Designing a nanobody against intraflagellar transport protein 25 homolog

How does a binder cover a greasy patch without stranding the charges around it? This site on intraflagellar transport protein 25 homolog, built mostly from loops, mixes aromatic and methionine side chains with acidic ones. Nonpolar groups gain from being buried, whereas a carboxylate that loses its water needs a polar partner in return. Our binder is a nanobody of 118 residues.

Target sequence: MTDSSFSSLDAKVVLASSSDESHPPENIVDGNINTFWMSTGMFPQEFIIRFPEPTTISALTVDSYNVKKLKIEKNISQSASQFESVTEKEFESTEGHLQTNAISLNPGSATHLRFIITSGYDHFVSVHKVSIKK

Starting nanobody: QWQLVESGGGLVQAGGSLRLSCTASGFTFSDYMNGWYRQTAGNEREWVAFILLDGSLIYADSVKGRFTISRDNAKNTVYLQMNSLKPEDTAVYYCATKKGIHVSRYSWGQGTPVTVSS

Modelled complex:
Amino acid sequence: MTDSSFSSLDAKVVLASSSDESHPPENIVDGNINTFWMSTGMFPQEFIIRFPEPTTISALTVDSYNVKKLKIEKNISQSASQFESVTEKEFESTEGHLQTNAISLNPGSATHLRFIITSGYDHFVSVHKVSIKK
Amino acid sequence: QWQLVESGGGLVQAGGSLRLSCTASGFTFSDYMNGWYRQTAGNEREWVAFILLDGSLIYADSVKGRFTISRDNAKNTVYLQMNSLKPEDTAVYYCATKKGIHVSRYSWGQGTPVTVSS
């Protein structure tokens, strides 16, 4: 069961490594599990979300399909030019079913989170929603 | 009973064109996403072009502007029109189908070889 303290993001996707016009990266942050960003390029595939204010993040949830390995980074400074590794996680294969992965973080402040999908269970992967817990 | 049959491969000069066909029997192509992969010697298969369930078309960067995928639902056949062929397009081309974008299991044809001579 998803922790009810996770909330809708007030955030924007400011970078995506590939985009399909019918499944754009903005779908990651629209709060709607039925919309998704679909990657169309070679791994690695990445997207960056930006918060309007520095945000303390203790955990996040990623809803996806076919993602195998995910690396998460956060910005080192207020500029989004440098990132440091936060965590890496391998998602279980769910073969056509939604993957829901809760990822606990050491509490820290960030304005940008970078999500790097380094491998998948298929050449096509999707991300439906990212939620955070402050 | 389920079959995917490719045809249209062969030898062609660089700059030339070929049209590949893949006909399905035992199931209706338009209920699935379908397209093409290719494989060169010593390498993994790579996707080339697909028709998604919503009818949208996607192409690998290496073939954009040169290759066109289409489907004739009445003939249960998907096509790959390959123009401006280059020696690096030399590969065995495989027809592929899957239930949808989120499913990782594919059904494959036996492949049709394409050789592009310089």

All structures and binding effects here are computed predictions, not measurements. Numbering is sequential along each chain and follows no antibody scheme. Residues belong to the binder unless marked as the target's, and the starting design is our first lead.

The first candidate is I58K+G100D+V103T. In CDR2, I58 rests against target F124. In CDR3, G100 has no stable partner and V103 grazes target N66, E95, G96 and D122. Adding these mutations should leave predicted binding about the same, so we do not keep them. K58 gives up the aromatic contact and forms a salt bridge with target D20, which may be an even trade. D100 and T103 make little or no contact.

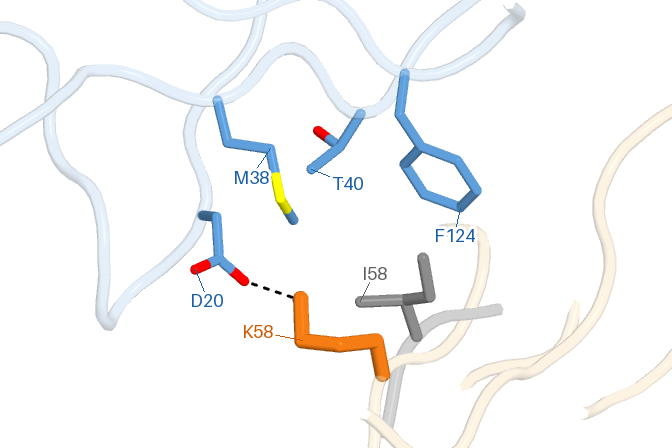
I58K near target D20, M38, T40 and F124, with the old side chain gray, the new one orange and target residues blue. In every panel, a dashed line is a polar contact in that particular model; the text follows the consensus of the predictions, so the two can differ.

Next is M33I+I58V+I101V. Both M33, in CDR1, and I58 touch target F124, while I101 in CDR3 lies against target F36, M38 and F124. With these installed, the binder is predicted to be inferior, and the lead stands. The candidate cannot be placed reliably on the target. All three side chains stay nonpolar but become shorter or smaller, so looser packing is a plausible cause.

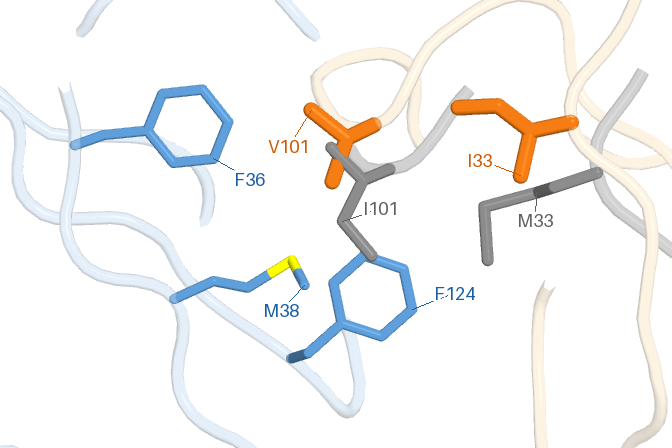
I101V and M33I beside target F36, M38 and F124.

Y106Q changes a CDR3 tyrosine that leans on target D122 and hydrogen-bonds to it. Placed in the current lead, it shifts computed binding unfavorably and is dropped. No dependable structure emerges. Glutamine can also donate a hydrogen bond, which suggests that the ring's reach or flat surface matters.

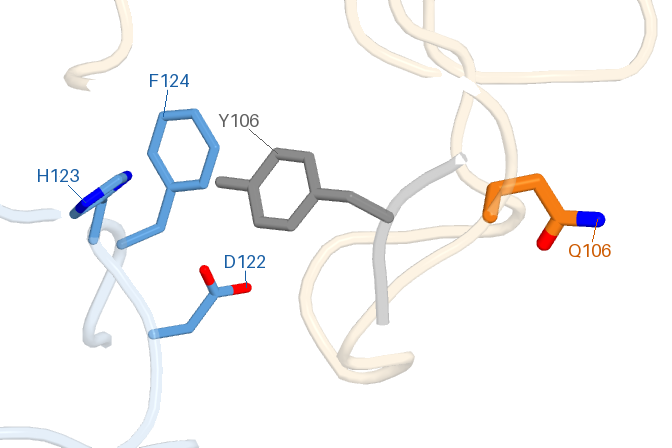
Y106Q beside target D122, H123 and F124.

D54N alters a CDR2 aspartate that only brushes target S22 and H23. Adding it should make no real difference to predicted binding, and the lead is unchanged. N54 hydrogen-bonds to target S22 and I58 picks up target T40, but W47 loses target F124 and S104 loses its hydrogen bond to target E95. These gains and losses may cancel.

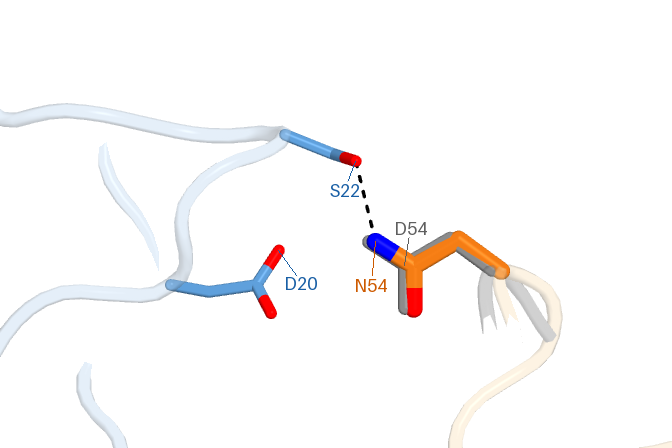
D54N near target D20 and S22, with the old binder laid onto the new pose.

Now consider L52I+S104G+R105Y. L52 in CDR2 touches target M38. In CDR3, S104 sits against target D122 and hydrogen-bonds to target E95, which R105 just reaches. With these installed, we expect an inferior binder and keep the lead. Its pose is uncertain. Glycine removes a hydroxyl and may loosen the loop, although either other mutation could contribute.

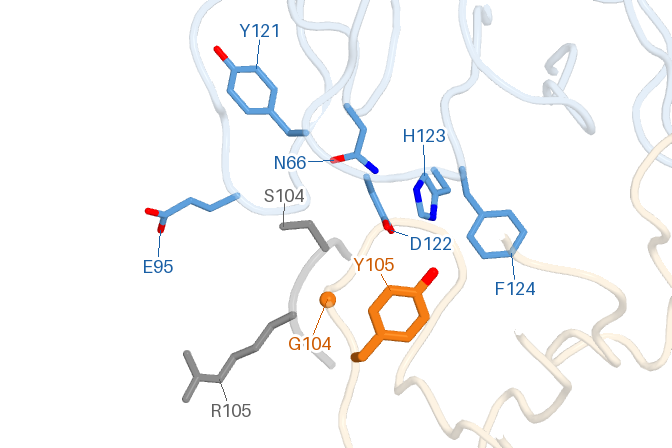
S104G and R105Y near target N66, E95 and D122.

In D54N+I101Y+H102F, the lightly engaged D54 changes along with two CDR3 residues. I101 touches target F36, M38 and F124. H102 lies against target F36 and Y65, hydrogen-bonds to target S126, and has a backbone hydrogen bond to target N66. The combination shifts predicted binding favorably and becomes the current lead.

Y101 now meets target H23, F36 and M38. F102 loses the bond to target S126 but retains the other contacts and adds target H128. As before, N54 bonds to target S22, I58 gains target T40 and S104 loses its bond to target E95. Since D54N alone is neutral, the gain probably comes from fuller aromatic coverage of the nonpolar patch, though we cannot divide it between positions 101 and 102.

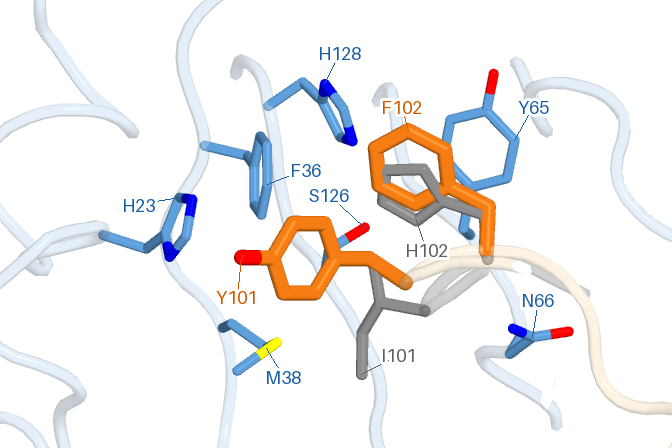
H102F and I101Y among target H23, F36, M38, Y65, N66, S126 and H128.

The next candidate is I58Y+V103H+S104K. I58 sits against target T40 and F124, V103 skims target N66 and D122, and S104 touches target D122. Adding these should make modelled binding far weaker, so they are discarded. There is no trustworthy pose to inspect. Every replacement is larger, so crowding is possible, but we cannot say where.

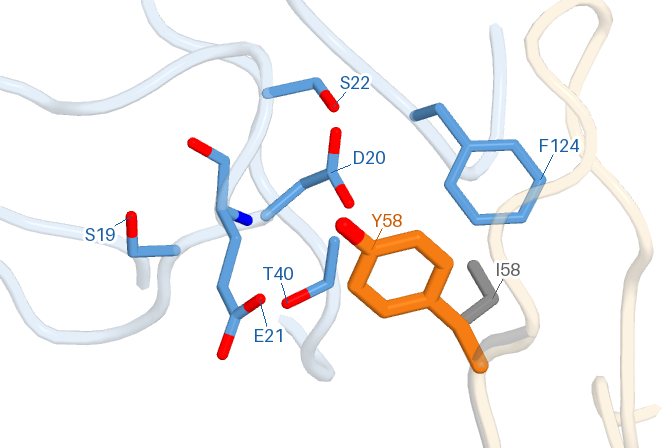
I58Y near target D20, T40 and F124, with the variant laid onto the earlier design's pose.

M33V replaces a CDR1 methionine that has no lasting contact in the current lead. With it installed, the binder is predicted to be about equivalent, and the lead stays. V33 and Y101 both gain contact with target F124, while Y101 and framework Y37 stop packing against target H23. Packing seems to be redistributed without net benefit.

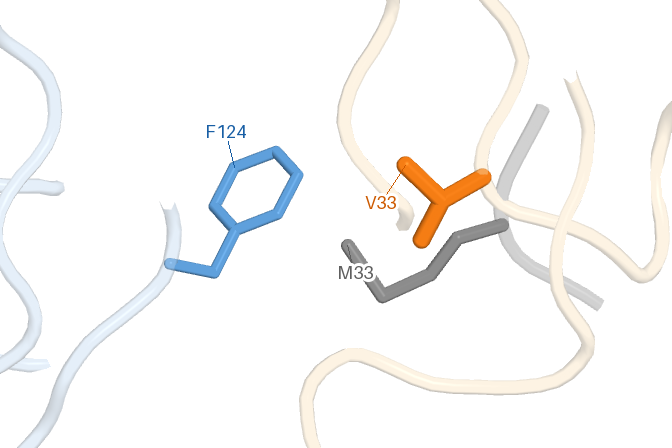
M33V beside target F124.

S56V+Y101V+F102H changes a CDR2 serine that grazes target D20, together with Y101, on target H23, F36 and M38, and F102, on target F36, Y65, N66 and H128. In the current lead, this set shifts predicted binding very unfavorably and is rejected. Its contacts cannot be assigned with confidence. The loss fits the idea that this patch prefers large, mostly nonpolar rings, although V56 may share the blame.

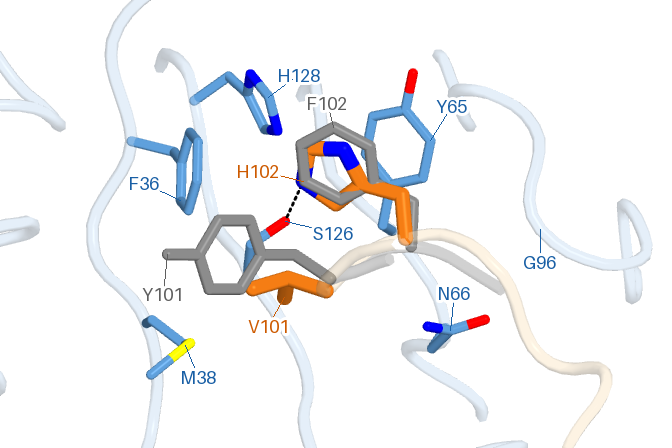
F102H and Y101V near target F36, M38, Y65 and H128.

Take L52F+S56G+Y106P. L52 rests on target D20 and M38, S56 is at the edge of target D20, and Y106 holds target D122. Adding the three is expected to weaken binding greatly, and we keep the lead. No clear binding geometry results. Proline cannot reproduce the tyrosine's hydrogen bond and restricts the backbone, a likely cost, while phenylalanine may fit poorly at 52.

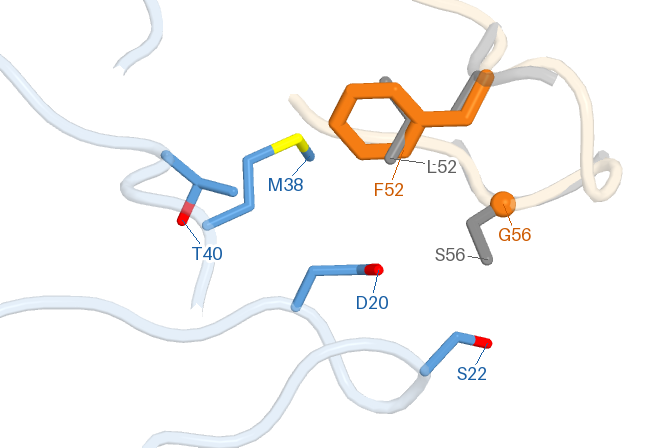
L52F and S56G near target D20, S22, M38 and T40, with the variant laid onto the earlier design's pose.

K98H replaces the CDR3 lysine that forms a salt bridge with target D122. With it installed, the binder is predicted to be far inferior, so K98 stays. The pose is unresolved, but here a single mutation is responsible. Histidine is shorter and mostly uncharged at neutral pH, so it probably cannot sustain the ion pair.

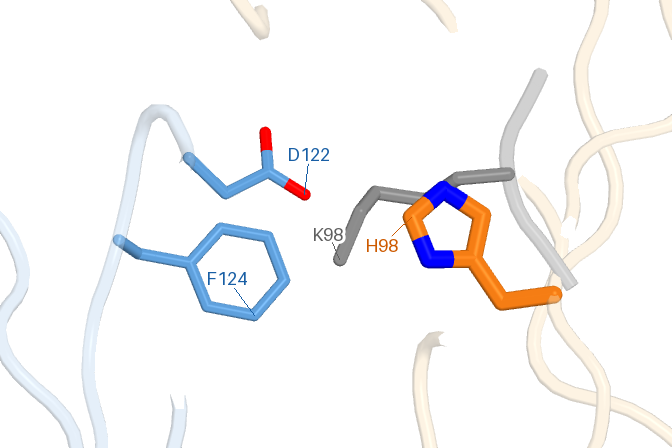
K98H beside target D122 and F124.

In M33V+S56K+R105K, neither M33 nor R105 has a steady partner, and S56 only brushes target D20. Placed in the current lead, these mutations shift computed binding very favorably, and all three are carried forward.

K56 lies along target D20 and forms a salt bridge with target E21. V33 touches target F124, K105 has no stable contact, and Y101 loses target H23. A positive charge beside this acidic loop is an attractive explanation, particularly as M33V alone is neutral. However, no candidate separates S56K from R105K, so the credit belongs to the combination.

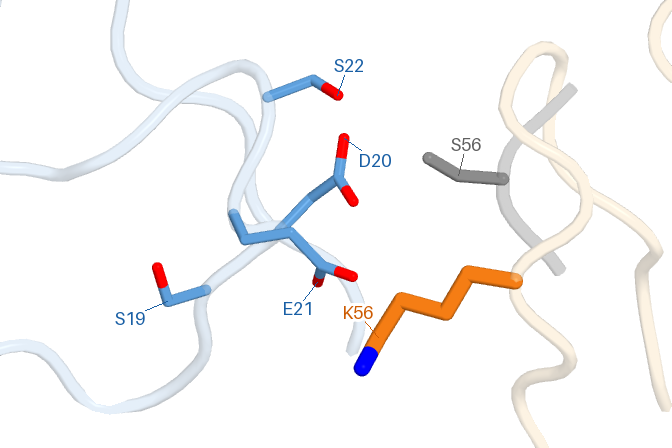
S56K beside target S19, D20, E21 and S22.

K56G+Y101N+S104N acts on K56, at target D20 and E21, on Y101, at target M38, and on S104, now against target E95. Adding it should make predicted binding much weaker, and the lead holds. The complex cannot be modelled reliably. Losing a salt bridge and an aromatic surface together could account for this, with the part played by N104 unknown.

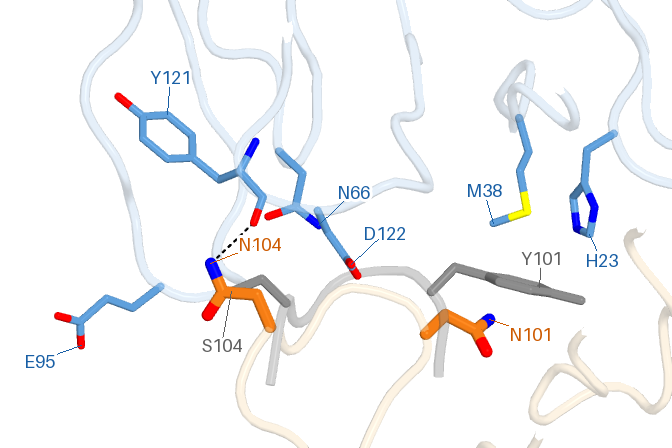
S104N and Y101N near target H23, M38, E95 and D122.

Next comes N54L+I58L+Y106H. N54 hydrogen-bonds to target D20 and S22, I58 touches target T40 and F124, and Y106 still engages target D122. With these installed, we expect a far inferior binder and set it aside. Its placement is doubtful. Leucine's side chain cannot make the hydrogen bonds of N54, and the altered shapes at 58 and 106 may add to the cost.

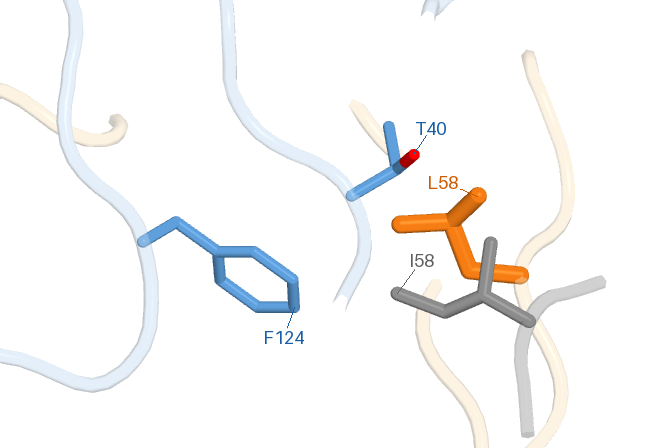
I58L beside target T40 and F124.

V103H changes a CDR3 valine with no persistent target contact. Placed in the current lead, it shifts predicted binding favorably and is kept. H103 only grazes target G96, while its neighbor F102 gains contact with target F124. The histidine's own contact hardly explains the gain, so the effect may work through loop shape. Notice that this mutation also appears in the unfavorable I58Y+V103H+S104K: a group's result need not apply to each member.

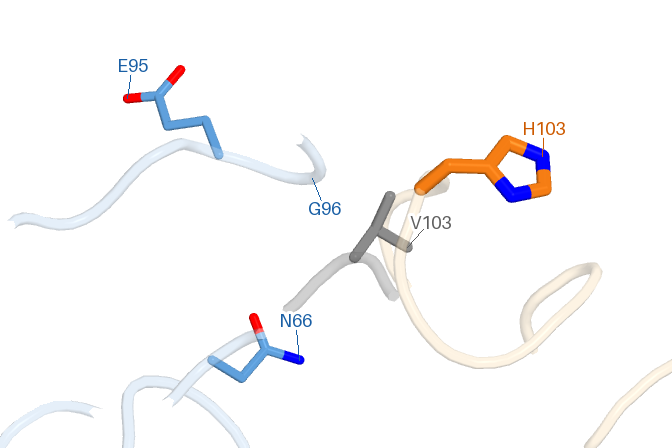
V103H near target N66, E95 and G96.

F50I+F102V+H103Y replaces three rings. F50 in CDR2 touches target H123 and F124, F102 spans target F36, M38, Y65, F124 and S126, and H103 skims target G96. Adding these should weaken modelled binding severely, so the lead remains. No convincing pose is found. Smaller aliphatic groups probably leave gaps where the phenylalanines sit, and the effect of Y103 cannot be separated.

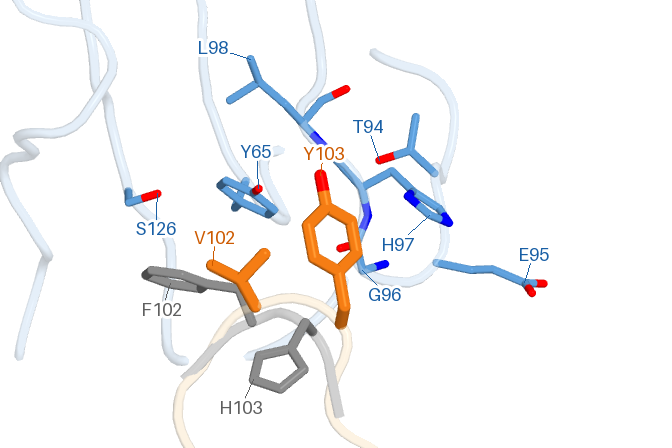
F102V and H103Y near target Y65, E95, G96 and S126, with the variant laid onto the earlier design's pose.

Y106I returns to the tyrosine that lies against target D122 and hydrogen-bonds to it. With it installed, the binder is predicted to be far inferior, and Y106 is retained. We have no reliable view of the new contacts. Since neither polar glutamine nor nonpolar isoleucine substitutes, the position likely needs the ring and hydroxyl together.

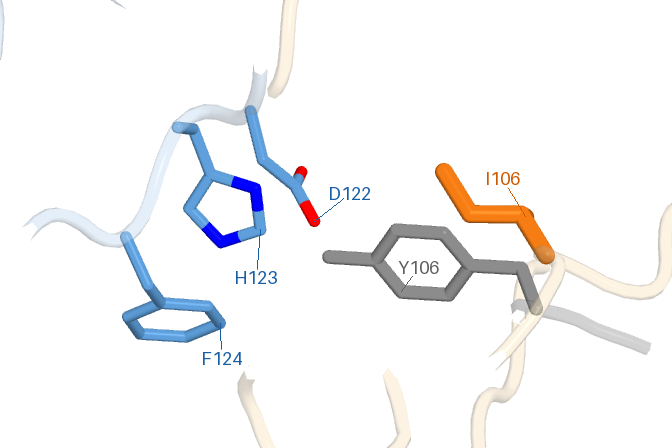
Y106I beside target D122, H123 and F124.

The best design overall is the lead obtained with V103H, which carries M33V+D54N+S56K+I101Y+H102F+V103H+R105K. It is predicted to bind far better than the start, and its interface is modelled with confidence.

Final nanobody: QWQLVESGGGLVQAGGSLRLSCTASGFTFSDYVNGWYRQTAGNEREWVAFILLNGKLIYADSVKGRFTISRDNAKNTVYLQMNSLKPEDTAVYYCATKKGYFHSKYSWGQGTPVTVSS

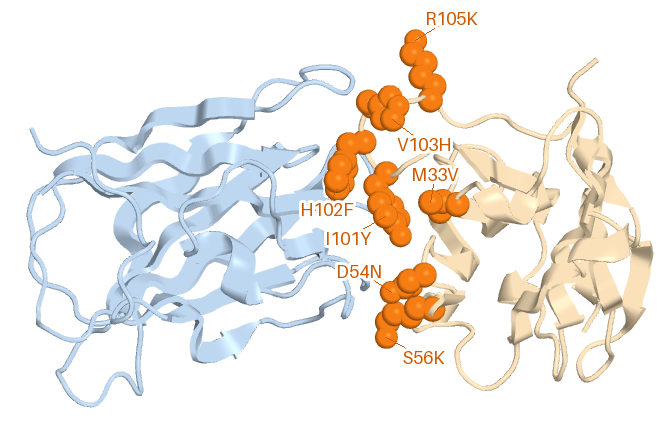
The final complex, with the target pale blue, the binder pale orange and side chains that differ from the start as orange spheres.

What, then, does this target want? The predictions favor a broad nonpolar surface centered on target F124 and M38. Y101 and F102 cover both, with F102 extending to target F36 and Y65, while V33, F50, L52 and I58 gather around target F124. The framework takes part as well: Y37 hydrogen-bonds to target D122 and H123, W47 lies against target G41, M42 and H123, and D61 touches target M42.

Around that core, the predictions favor cations and hydrogen-bond donors facing the acids. The clearest cases are lysine at 98 and tyrosine at 106, both on target D122. Asparagine at 54 bonds to target D20 and S22, though it brings no gain alone. Lysine at 56 belongs to the largest improvement, but its salt bridge to target E21 is not among the final model's steady contacts. Histidine is favored over valine at 103, perhaps indirectly.

The predictions argue most directly against replacing K98 or Y106. With less certainty, because the mutations come in groups, they also disfavor shrinking the rings at 50, 101 and 102 or replacing the small serine at 104.